Q: How does a small protein grip a surface that is greasy in the middle and charged around the rim? The surface belongs to the biotin carboxyl carrier protein of bacterial acetyl-CoA carboxylase, and the binder is a 74-residue minibinder.
Target sequence: MYSIEEIKELIQAVDDSSVGELEIRNDMKEKVTIRKESAMRPVAQQAVEPAPQPVAQPSPQPAETKKESAPEGSEEKNNESNYHEITSPMVGTFYRSPSPEAGAYVEKGATIKPNTIVCIVEAMKLMNELEAEVSGEIAEILVEDGELVEYGQPLFRVNPS
Starting binder sequence: SPPSIILIINIRGENGDTWTAAYDRDGTLYINAIIREDDEEAEREVLKIIELALRINGLKVKDIIIPRYFRPPP

Predicted complex (target, then binder):
């Protein structure tokens, strides 16, 4: 697919920028993801928190403020032990059906397979039918029709099977 | 209606802004961004990475459309 040199070039470009994650998908279901470690969940070293300096001052110029990413410890909903989230592959508008008069592709409780279309994410003139890529049962639908979604945003929660 | 998307490039900045470039079979590149505010340098970096990804895939852009969506204030 991509040569080693091409992949190194992509890695270098990400590394030289303020981009934390790059994903490239093609129409043959091939995907490459490059993510900086700082863009992942924070790796805890906290322990040693040095007690972040009294924030007071530095509002760091040094950018230390890279932000971030506070880990989400707030995964409140994460008490479920075995769910899988189907996430948006792109920025766009979420629709549960192929047209306003058609029925939704899936409802809560529906059984799905990896090739089951679960929704559309529309970007401008392009309608992208999203496949589940997992087998299981829809436990929850996390967004409403017409809602703008972004790359990586959870759309459905699935009990995998 | 099946989309004619040939390549999707997703970028998340270290600050959480997100960008999607979708290249269709007609050679049009659509770049959607959800950002807190305009940032010329960040945009330039993003466009440079998108161009690299397109070049590695042998894709030539005929038109570019870039709508921006701003995050609501917290």
């Amino acid at each position: 697919m991509y040569s080693i040199e091409e992949i190194k070039e992509l890695i270098q470009a990400v590394d030289d920028s303020s981009v934390g994650e790059l994903e490239i998908r093609n129409d043959m279901k091939e995907k490459v993801t490059i993510r900086k470690e700082s863009a992942m969940r924070p790796v805890a070293q906290q322990a040693v928190e040095p007690a972040p300096q009294p924030v007071a001052q530095p509002s760091p110029q040094p950018a230390e403020t890279k932000k971030e990413s506070a880990p989400e410890g707030s995964e409140e909903k994460n008490n479920e032990s075995n769910y899988h989230e189907i996430t948006s592959p792109m920025v766009g508008t979420f629709y549960r059906s192929p047209s306003p008069e058609a029925g939704a592709y899936v409802e809560k409780g529906a059984t799905i397979k990896p090739n089951t279309i679960v929704c559309i994410v529309e970007a401008m003139k392009l309608m992208n039918e999203l496949e589940a890529e997992v087998s299981g049962e829809i436990a929850e639908i996390l967004v409403e029709d017409g809602e703008l979604v972004e790359y990586g945003q959870p759309l459905f929660r699935v009990n995998p099977s | 209606s099946p989309p004619s998307i040939i390549l999707i490039i997703n970028i998340r900045g270290e600050n959480g802004d997100t960008w999607t470039a979708a290249y269709d079979r007609d050679g049009t590149l659509y770049i959607n961004a959800i950002i807190r505010e305009d940032d010329e340098e960040a945009e330039r970096e993003v466009l440079k990475i998108i161009e690299l990804a397109l070049r590695i895939n042998g894709l030539k852009v005929k038109d570019i459309i870039i709508p921006r969506y701003f995050r609501p204030p917290p």

A: The target offers three things at once. One is a strand, G20 to D27, whose backbone can pair with a strand of the binder. Another is a set of nonpolar patches: L10 and A13 on a helix, L22 and I24 on the strand, and M90, V91, M124 and L126 nearby. The third is charge, mostly negative, from E6, E9, E21, E23 and E150, with K36 and R25 as positive exceptions. A binder has to cover the grease without stranding its own polar groups or setting like charges together. The complexes and the verdicts on binding all come from computed models and how their interfaces score, not from experiment.

Q: The first mutant carries G13A, E14L and P67M. In the starting binder, G13 lightly touches the target's S18, V19 and G20. E14 pairs with S18 through its backbone, packs on S18 and forms a salt bridge with K36. P67 packs on M124. True or false: together, these changes would boost the binder's affinity for the target.

A: True; predicted affinity goes up, and this mutant becomes the incumbent. L14 keeps the backbone pairing and packs on S18, G20 and K36. A13 touches what G13 did, and M67 only grazes M124, though the binder's I65 now packs there. Nonpolar contact at 14 may be worth more than the lost salt bridge, but the three changes are not separated.

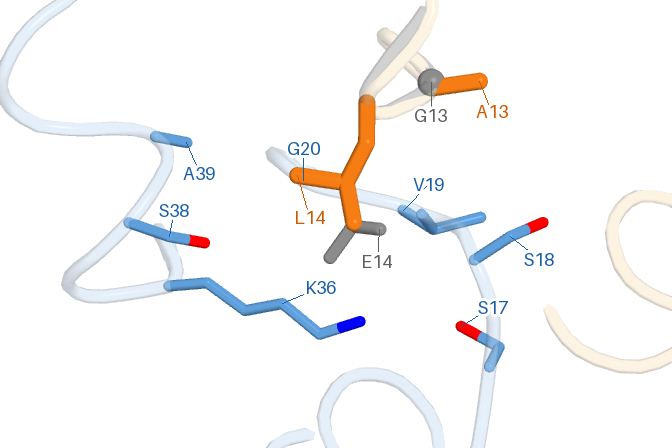
Close-up of E14L and G13A near the target's S18, G20 and K36, with the old side chain gray, the new one orange and the target's residues blue. The close-ups each come from a single predicted structure, whose polar contacts are dashed; the discussion ignores those that don't recur across predictions.

Q: Next is I11W. I11 sits on the binder's first strand and packs on the target's V19 and L22. Could you give me your verdict: a help, a hindrance, or neither for binding?

A: A hindrance, by prediction, so the incumbent stays. W11 packs on S17 and V19 but loses L22, and the binder's L14 loses its packing on S18. The likely reason is size: tryptophan is much bulkier than the isoleucine it replaces.

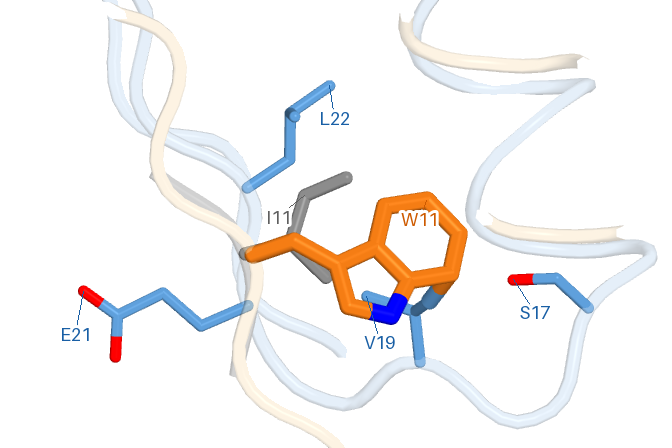
Close-up of I11W with the target's S17, V19 and L22.

Q: Now N10I, L14M and R55P. N10 pairs with the target's E23 through its backbone, and its side chain hydrogen-bonds to E23 and to the backbone of P89 and packs on Y151. L14 has the contacts just described, and R55, on the helix, forms a salt bridge with E9. Should this mutant be considered a downgrade from the incumbent?

A: Yes, a downgrade in the predictions, and it is dropped. I10 keeps only the backbone pairing. M14 still pairs with S18 but packs on V19, G20 and A39, while P55 has no lasting contact with the target. The whole binder also shifts in the model. Isoleucine cannot replace asparagine's side-chain hydrogen bonds, and proline tends to disrupt helices; either could contribute, and nothing here tells them apart.

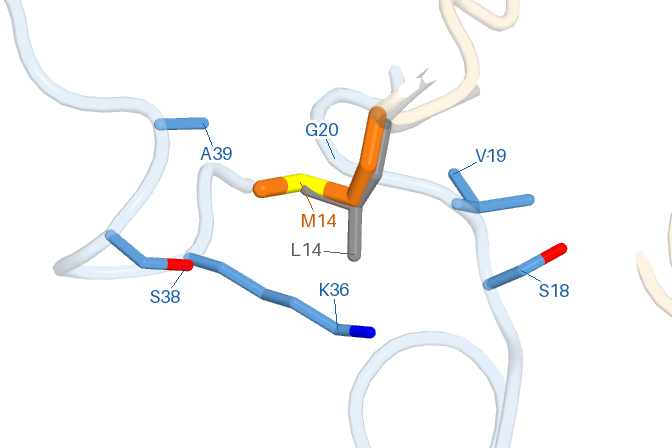
Close-up of L14M, with the old binder laid onto the new pose, near the target's S18, V19, G20 and A39.

Q: Imagine a version that differs from the incumbent only by D24F, L52N and Y69W. D24 packs on the target's L126, L52 on E9 and L10, and Y69 on L148. How would its affinity compare?

A: Lower than the incumbent's, according to the models, so the incumbent holds. F24 packs on M124 as well as L126, W69 keeps L148, and N52 only brushes E9 and A13. Elsewhere the binder's Y30 loses L126 and I65 loses M124, while A22 and N32 gain M124. These mixed contacts do not explain the drop or show which change causes it.

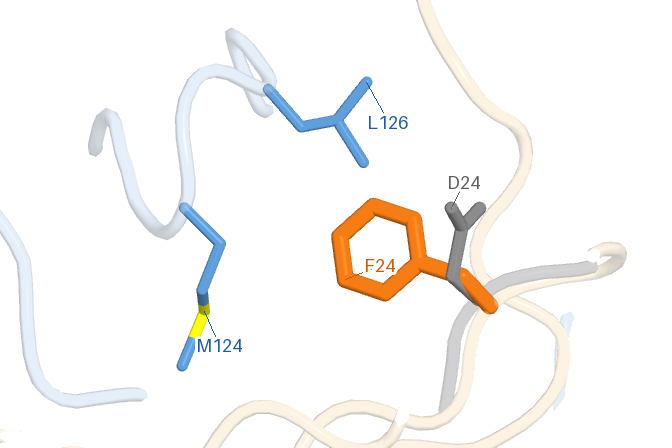
Close-up of D24F, with the old binder laid onto the new pose, beside the target's M124 and L126.

Q: Take L14Y alone. L14 pairs with the target's S18 through its backbone and packs on S18, G20 and K36. Is the change bad news for binding?

A: No, neither good nor bad: predicted affinity is about the same, and the incumbent is kept. Y14 holds every one of those contacts, and also packs on and hydrogen-bonds to S38. Tyrosine brings both a ring and a hydroxyl, yet the extra contact yields no predicted gain, and the contacts do not say why.

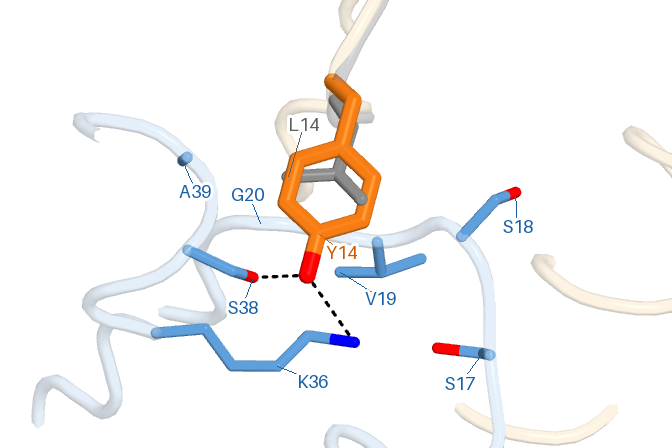
Close-up of L14Y with the target's S18, G20, K36 and S38.

Q: On the helix, I56 packs on the target's Y2, E6 and L10. True or false: I56L would boost the binder's affinity.

A: False; predicted affinity stays level, and the change is not carried forward from this mutant. L56 packs on the same three residues. That fits the chemistry, since leucine and isoleucine are equally greasy and nearly the same size.

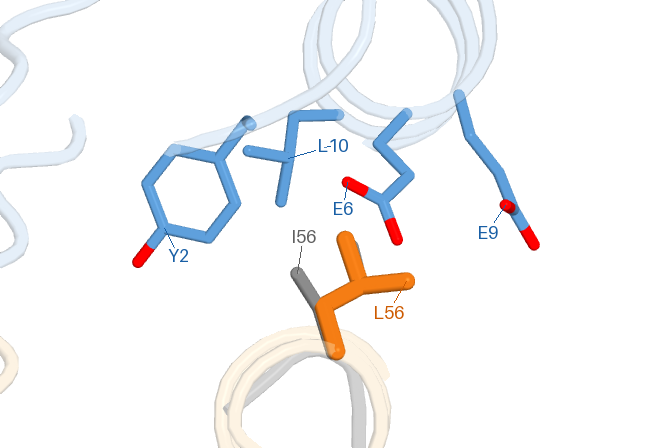
Close-up of I56L with the target's Y2, E6 and L10.

Q: The next mutant combines I8M, T18V and I56L. I8 pairs with the target's R25 through its backbone and packs on R25 and M90. T18 hydrogen-bonds to E150, and I56 is as before. A help, a hindrance, or neither?

A: A help, as modelled, and all three changes enter the incumbent. M8 keeps the backbone pairing and packs on M90, V18 packs on V91 and E150, and L56 repeats I56's contacts. Since I56L is neutral alone, the gain more likely comes from M8, V18 or the combination. Valine's nonpolar contact with V91 is one plausible source.

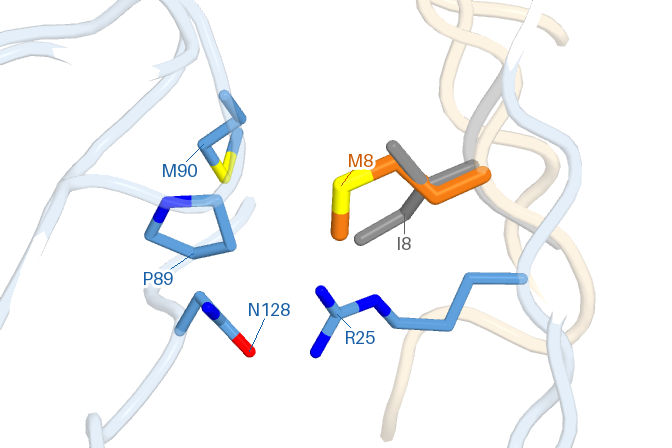
Close-up of I8M with the target's R25, P89 and M90.

Q: Now R55W, which removes the salt bridge between R55 and the target's E9. Is this mutant a downgrade from the incumbent?

A: No, essentially a lateral move in predicted affinity, and the incumbent keeps R55. W55 has no lasting contact with the target. The salt bridge therefore seems to add little, perhaps because charge pairs at an exposed edge are often weak.

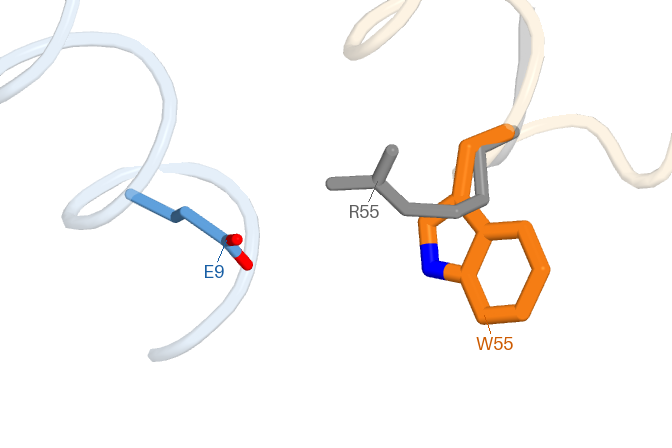
Close-up of R55W beside the target's E9.

Q: Consider a version differing from the incumbent only by N10M, N32V and I65Y. N10 still has its backbone pairing with the target's E23, its side-chain hydrogen bonds to E23 and the backbone of P89, and its packing on Y151. N32 packs on V91, and I65 on M124. How does its affinity compare?

A: It is expected to be lower, so the incumbent stays. M10 keeps the backbone pairing and packs on E23 and Y151, but the side-chain hydrogen bonds are gone. V32 packs on V91 and M124, and Y65 keeps M124. Elsewhere, V18 and I34 lose E150, and D24 loses L126. Methionine cannot make asparagine's hydrogen bonds, which may be the cost, though three changes arrive together.

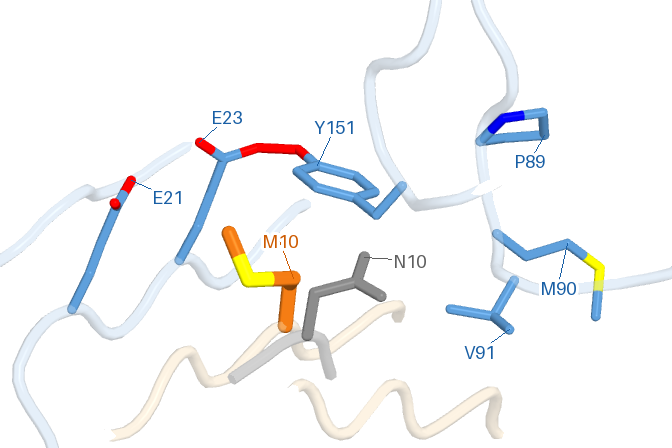
Close-up of N10M with the target's E23, P89 and Y151.

Q: T20, on the second strand, packs on the target's M90 and V91, and its side chain hydrogen-bonds to the backbone of V91. Is T20S bad news for binding?

A: No, it's good news: predicted affinity rises, and S20 joins the incumbent. S20 retains the packing and the hydrogen bond, while V18 loses its packing on E150. The contacts do not account for the gain. Serine keeps the hydroxyl and drops a methyl group, so a slightly easier fit is possible.

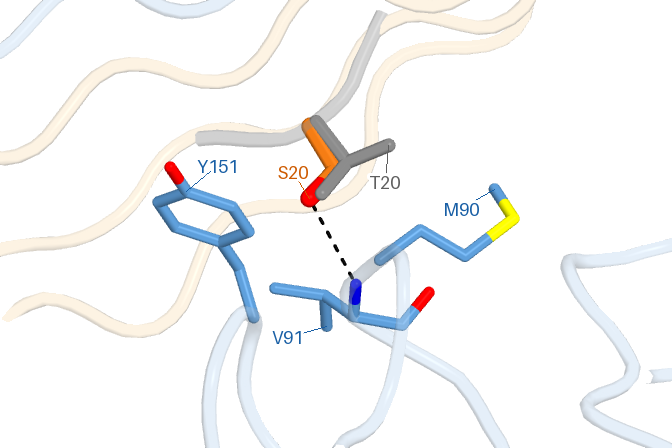
Close-up of T20S with the target's M90 and V91.

Q: Next, Y30H, L52F and R71M. Y30 packs on the target's M124 and L126, L52 on E9 and L10, and R71 forms a salt bridge with E150. True or false: this set would boost affinity.

A: False; predicted affinity goes down, and the incumbent is unchanged. H30 and F52 keep the contacts of the residues they replace. M71 just grazes L148. The binder's R36 picks up a salt bridge with E150, and D24 loses L126. Methionine's lack of charge may matter at 71, but R36 partly compensates, and the three changes are not separated.

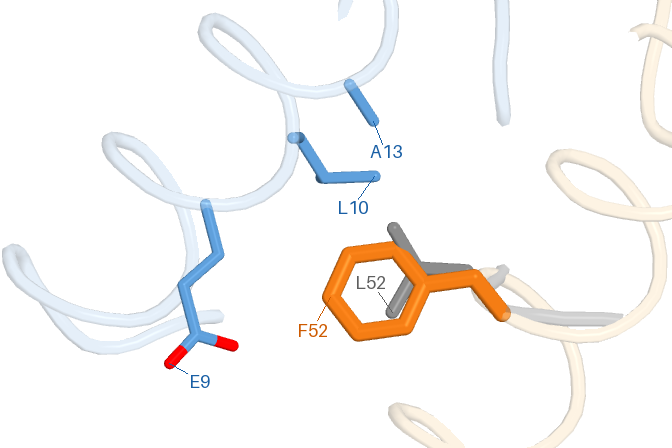
Close-up of L52F with the target's E9 and L10.

Q: Now R12D, I49V and R55M. R12 pairs with the target's G20 and E21 through its backbone, and its side chain forms a salt bridge with E150 and hydrogen-bonds to the backbone of Y151. I49 packs on A13, V19 and L22. R55 has no lasting contact with the target in the current incumbent. What is your verdict: a help, a hindrance, or neither?

A: A hindrance, the models suggest, and the set is dropped. D12 keeps the backbone pairing and packs on Y151, but loses the salt bridge and the side-chain hydrogen bond, and its negative charge lies close to E21. V49 loses V19, and M55 touches nothing steadily. Putting an acid among acids is the likeliest fault, though the smaller V49 could add to it.

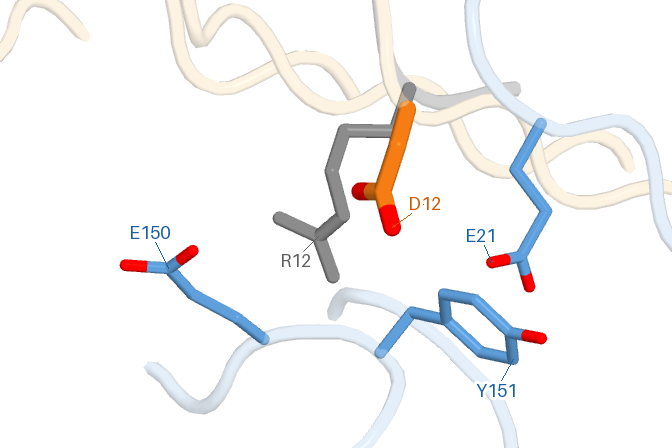
Close-up of R12D with the target's E21, E150 and Y151.

Q: A22 only lightly touches the target's M90 and L126. Would A22E be a downgrade from the incumbent?

A: Yes, a downgrade, and a large one by prediction; A22 stays. E22 actually makes more contact, packing on M90 and L126 and hydrogen-bonding to N128, while D24 loses L126. The probable cost is placing a charged group against nonpolar side chains, which one hydrogen bond does not repay.

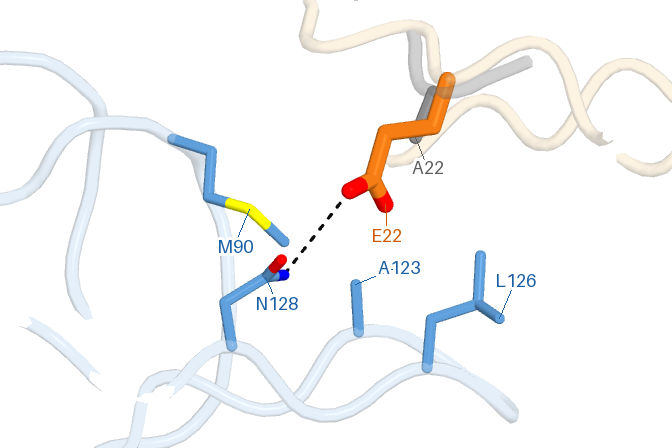
Close-up of A22E with the target's M90, L126 and N128.

Q: Suppose the only difference from the incumbent is M8Y. M8 pairs with the target's R25 through its backbone and packs on P89 and M90. How would affinity compare?

A: Lower than the incumbent's, in the predictions, so M8 stays. Y8 keeps the backbone pairing and packs on R25 and M90, but not on P89. D24 also loses L126, while L14 gains K36. A rigid ring probably suits this spot less well than methionine's slim, flexible chain.

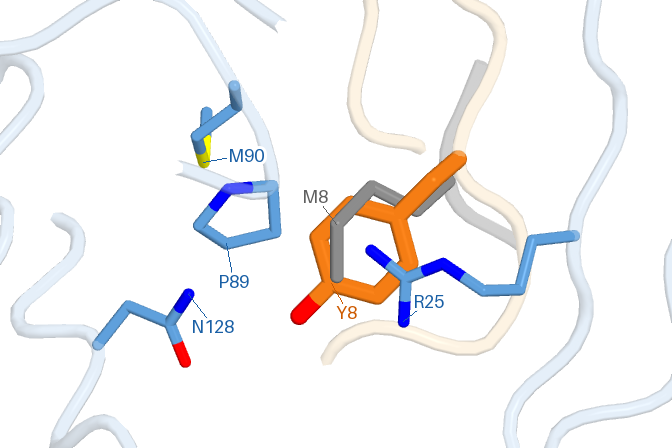
Close-up of M8Y with the target's R25, P89 and M90.

Q: Then S20T, N32Q and I34F. S20 packs on the target's M90 and V91 and hydrogen-bonds to the backbone of V91, N32 packs on V91, and I34 packs on V91, L148 and E150. Is this bad news for binding?

A: Yes, bad news, with a large predicted loss; the incumbent holds. T20 barely reaches P89, Q32 packs on M90, and F34 keeps only V91. The binder shifts, costing R12 its side-chain bonds to E150 and the backbone of Y151, and Y69 its packing on L148. All three side chains are larger than those they replace, so crowding is a fair guess, with no way to apportion it.

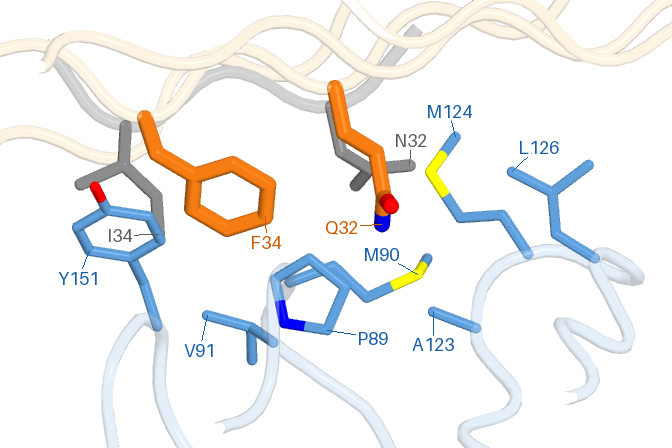
Close-up of I34F and N32Q with the target's M90, V91 and M124.

Q: True or false: L52A would boost affinity. L52 packs on the target's E9 and L10.

A: False; predicted affinity stays level, and the incumbent keeps L52. A52 has no lasting contact with the target. Alanine is simply too short to replace leucine's packing, and the models put little value on that packing.

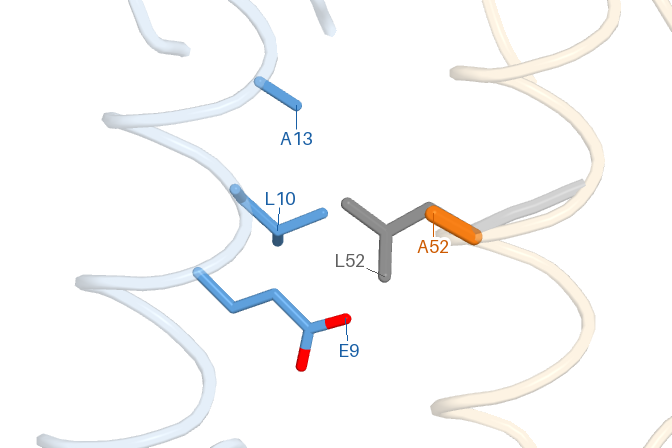
Close-up of L52A with the target's E9 and L10.

Q: Now R12Y, L56F and N57L. R12 has its backbone pairing with the target's G20 and E21, its salt bridge with E150 and its hydrogen bond to the backbone of Y151. L56 packs on Y2, E6 and L10, and N57 packs on and hydrogen-bonds to Y2. A help, a hindrance, or neither?

A: A hindrance, and a large one as computed, so nothing is carried forward. Y12 keeps the backbone pairing and packs on Y151, but loses the other two bonds. F56 adds E9 to its contacts, and L57 packs on Y2 without the hydrogen bond. Tyrosine lacks arginine's positive charge and leucine cannot hydrogen-bond through its side chain; both losses may count, but they come together.

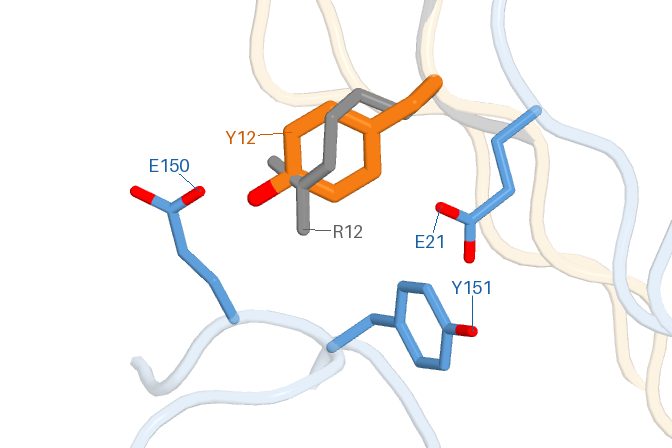
Close-up of R12Y with the target's E21, E150 and Y151.

Q: Should M8T, A22G and L56M together be considered a downgrade? M8 pairs with the target's R25 and packs on P89 and M90, A22 lightly touches M90 and L126, and L56 packs on Y2, E6 and L10.

A: Yes, a downgrade, again large in the predictions, and the incumbent remains. T8 keeps only the backbone pairing, G22 just grazes L126, and M56 keeps all of L56's contacts. The binder shifts, and N10 loses the backbone of P89 and Y151. Threonine is shorter and more polar than methionine, a likely part of the problem, but the set does not isolate it.

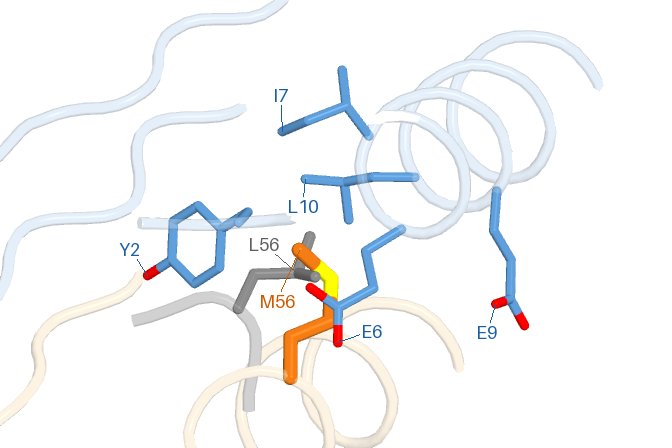
Close-up of L56M with the target's Y2, E6 and L10.

Q: I6 pairs with the target's D27 through its backbone. Imagine the incumbent with I6R as its only difference. How does affinity compare?

A: Comparable, roughly unchanged as modelled, so I6 stays. R6 makes the same backbone pairing, and its side chain shows no lasting contact, not even a salt bridge with D27. The backbone seems to do the work here.

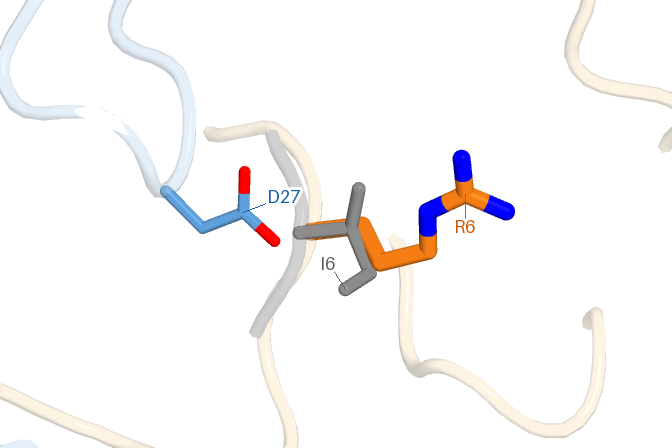
Close-up of I6R beside the target's D27.

Q: Which design stands at the end?

A: The incumbent with G13A, E14L, P67M, I8M, T18V, I56L and T20S, predicted to bind far better than the starting design.
Final binder sequence: SPPSIILMINIRALNGDVWSAAYDRDGTLYINAIIREDDEEAEREVLKIIELALRLNGLKVKDIIIMRYFRPPP

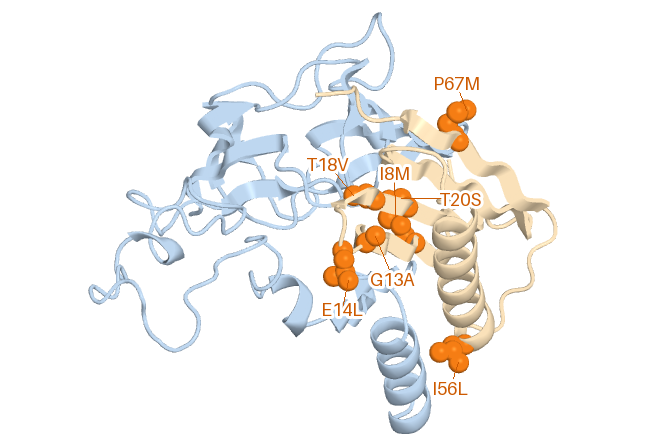
The whole final complex, with the target pale blue, the binder pale orange, and the side chains that differ from the start as orange spheres.

Q: What does this target want from a binder, then?

A: First, a strand to lie along its own. Binder residues 6, 8, 10, 12 and 14 pair through their backbones with the target from D27 back to S18, and the side chains then decide how well that strand sits.

The predictions favor a medium-sized nonpolar residue at 11, where tryptophan loses on its own, and a slim, flexible one at 8, where methionine does better than tyrosine. At 14, leucine and tyrosine come out level. At 56, leucine and isoleucine are interchangeable.

Polar groups belong where they have partners. Serine at 20 beats threonine while keeping the bond to V91's backbone. Asparagine at 10 and arginine at 12 look worth keeping: every mutant that replaces either one is predicted to be worse, though always with other changes alongside. The same caution applies to keeping N32 and I34.

What to avoid is clearest at 22, where glutamate against M90 and L126 is heavily penalized. An acid at 12, near E21, is also a poor bet. Positions 6, 52 and 55 each tolerate at least one drastic single change, so they matter less. And more contact is not always better: E22 gains contacts and loses badly, while Y14 gains them and stays level.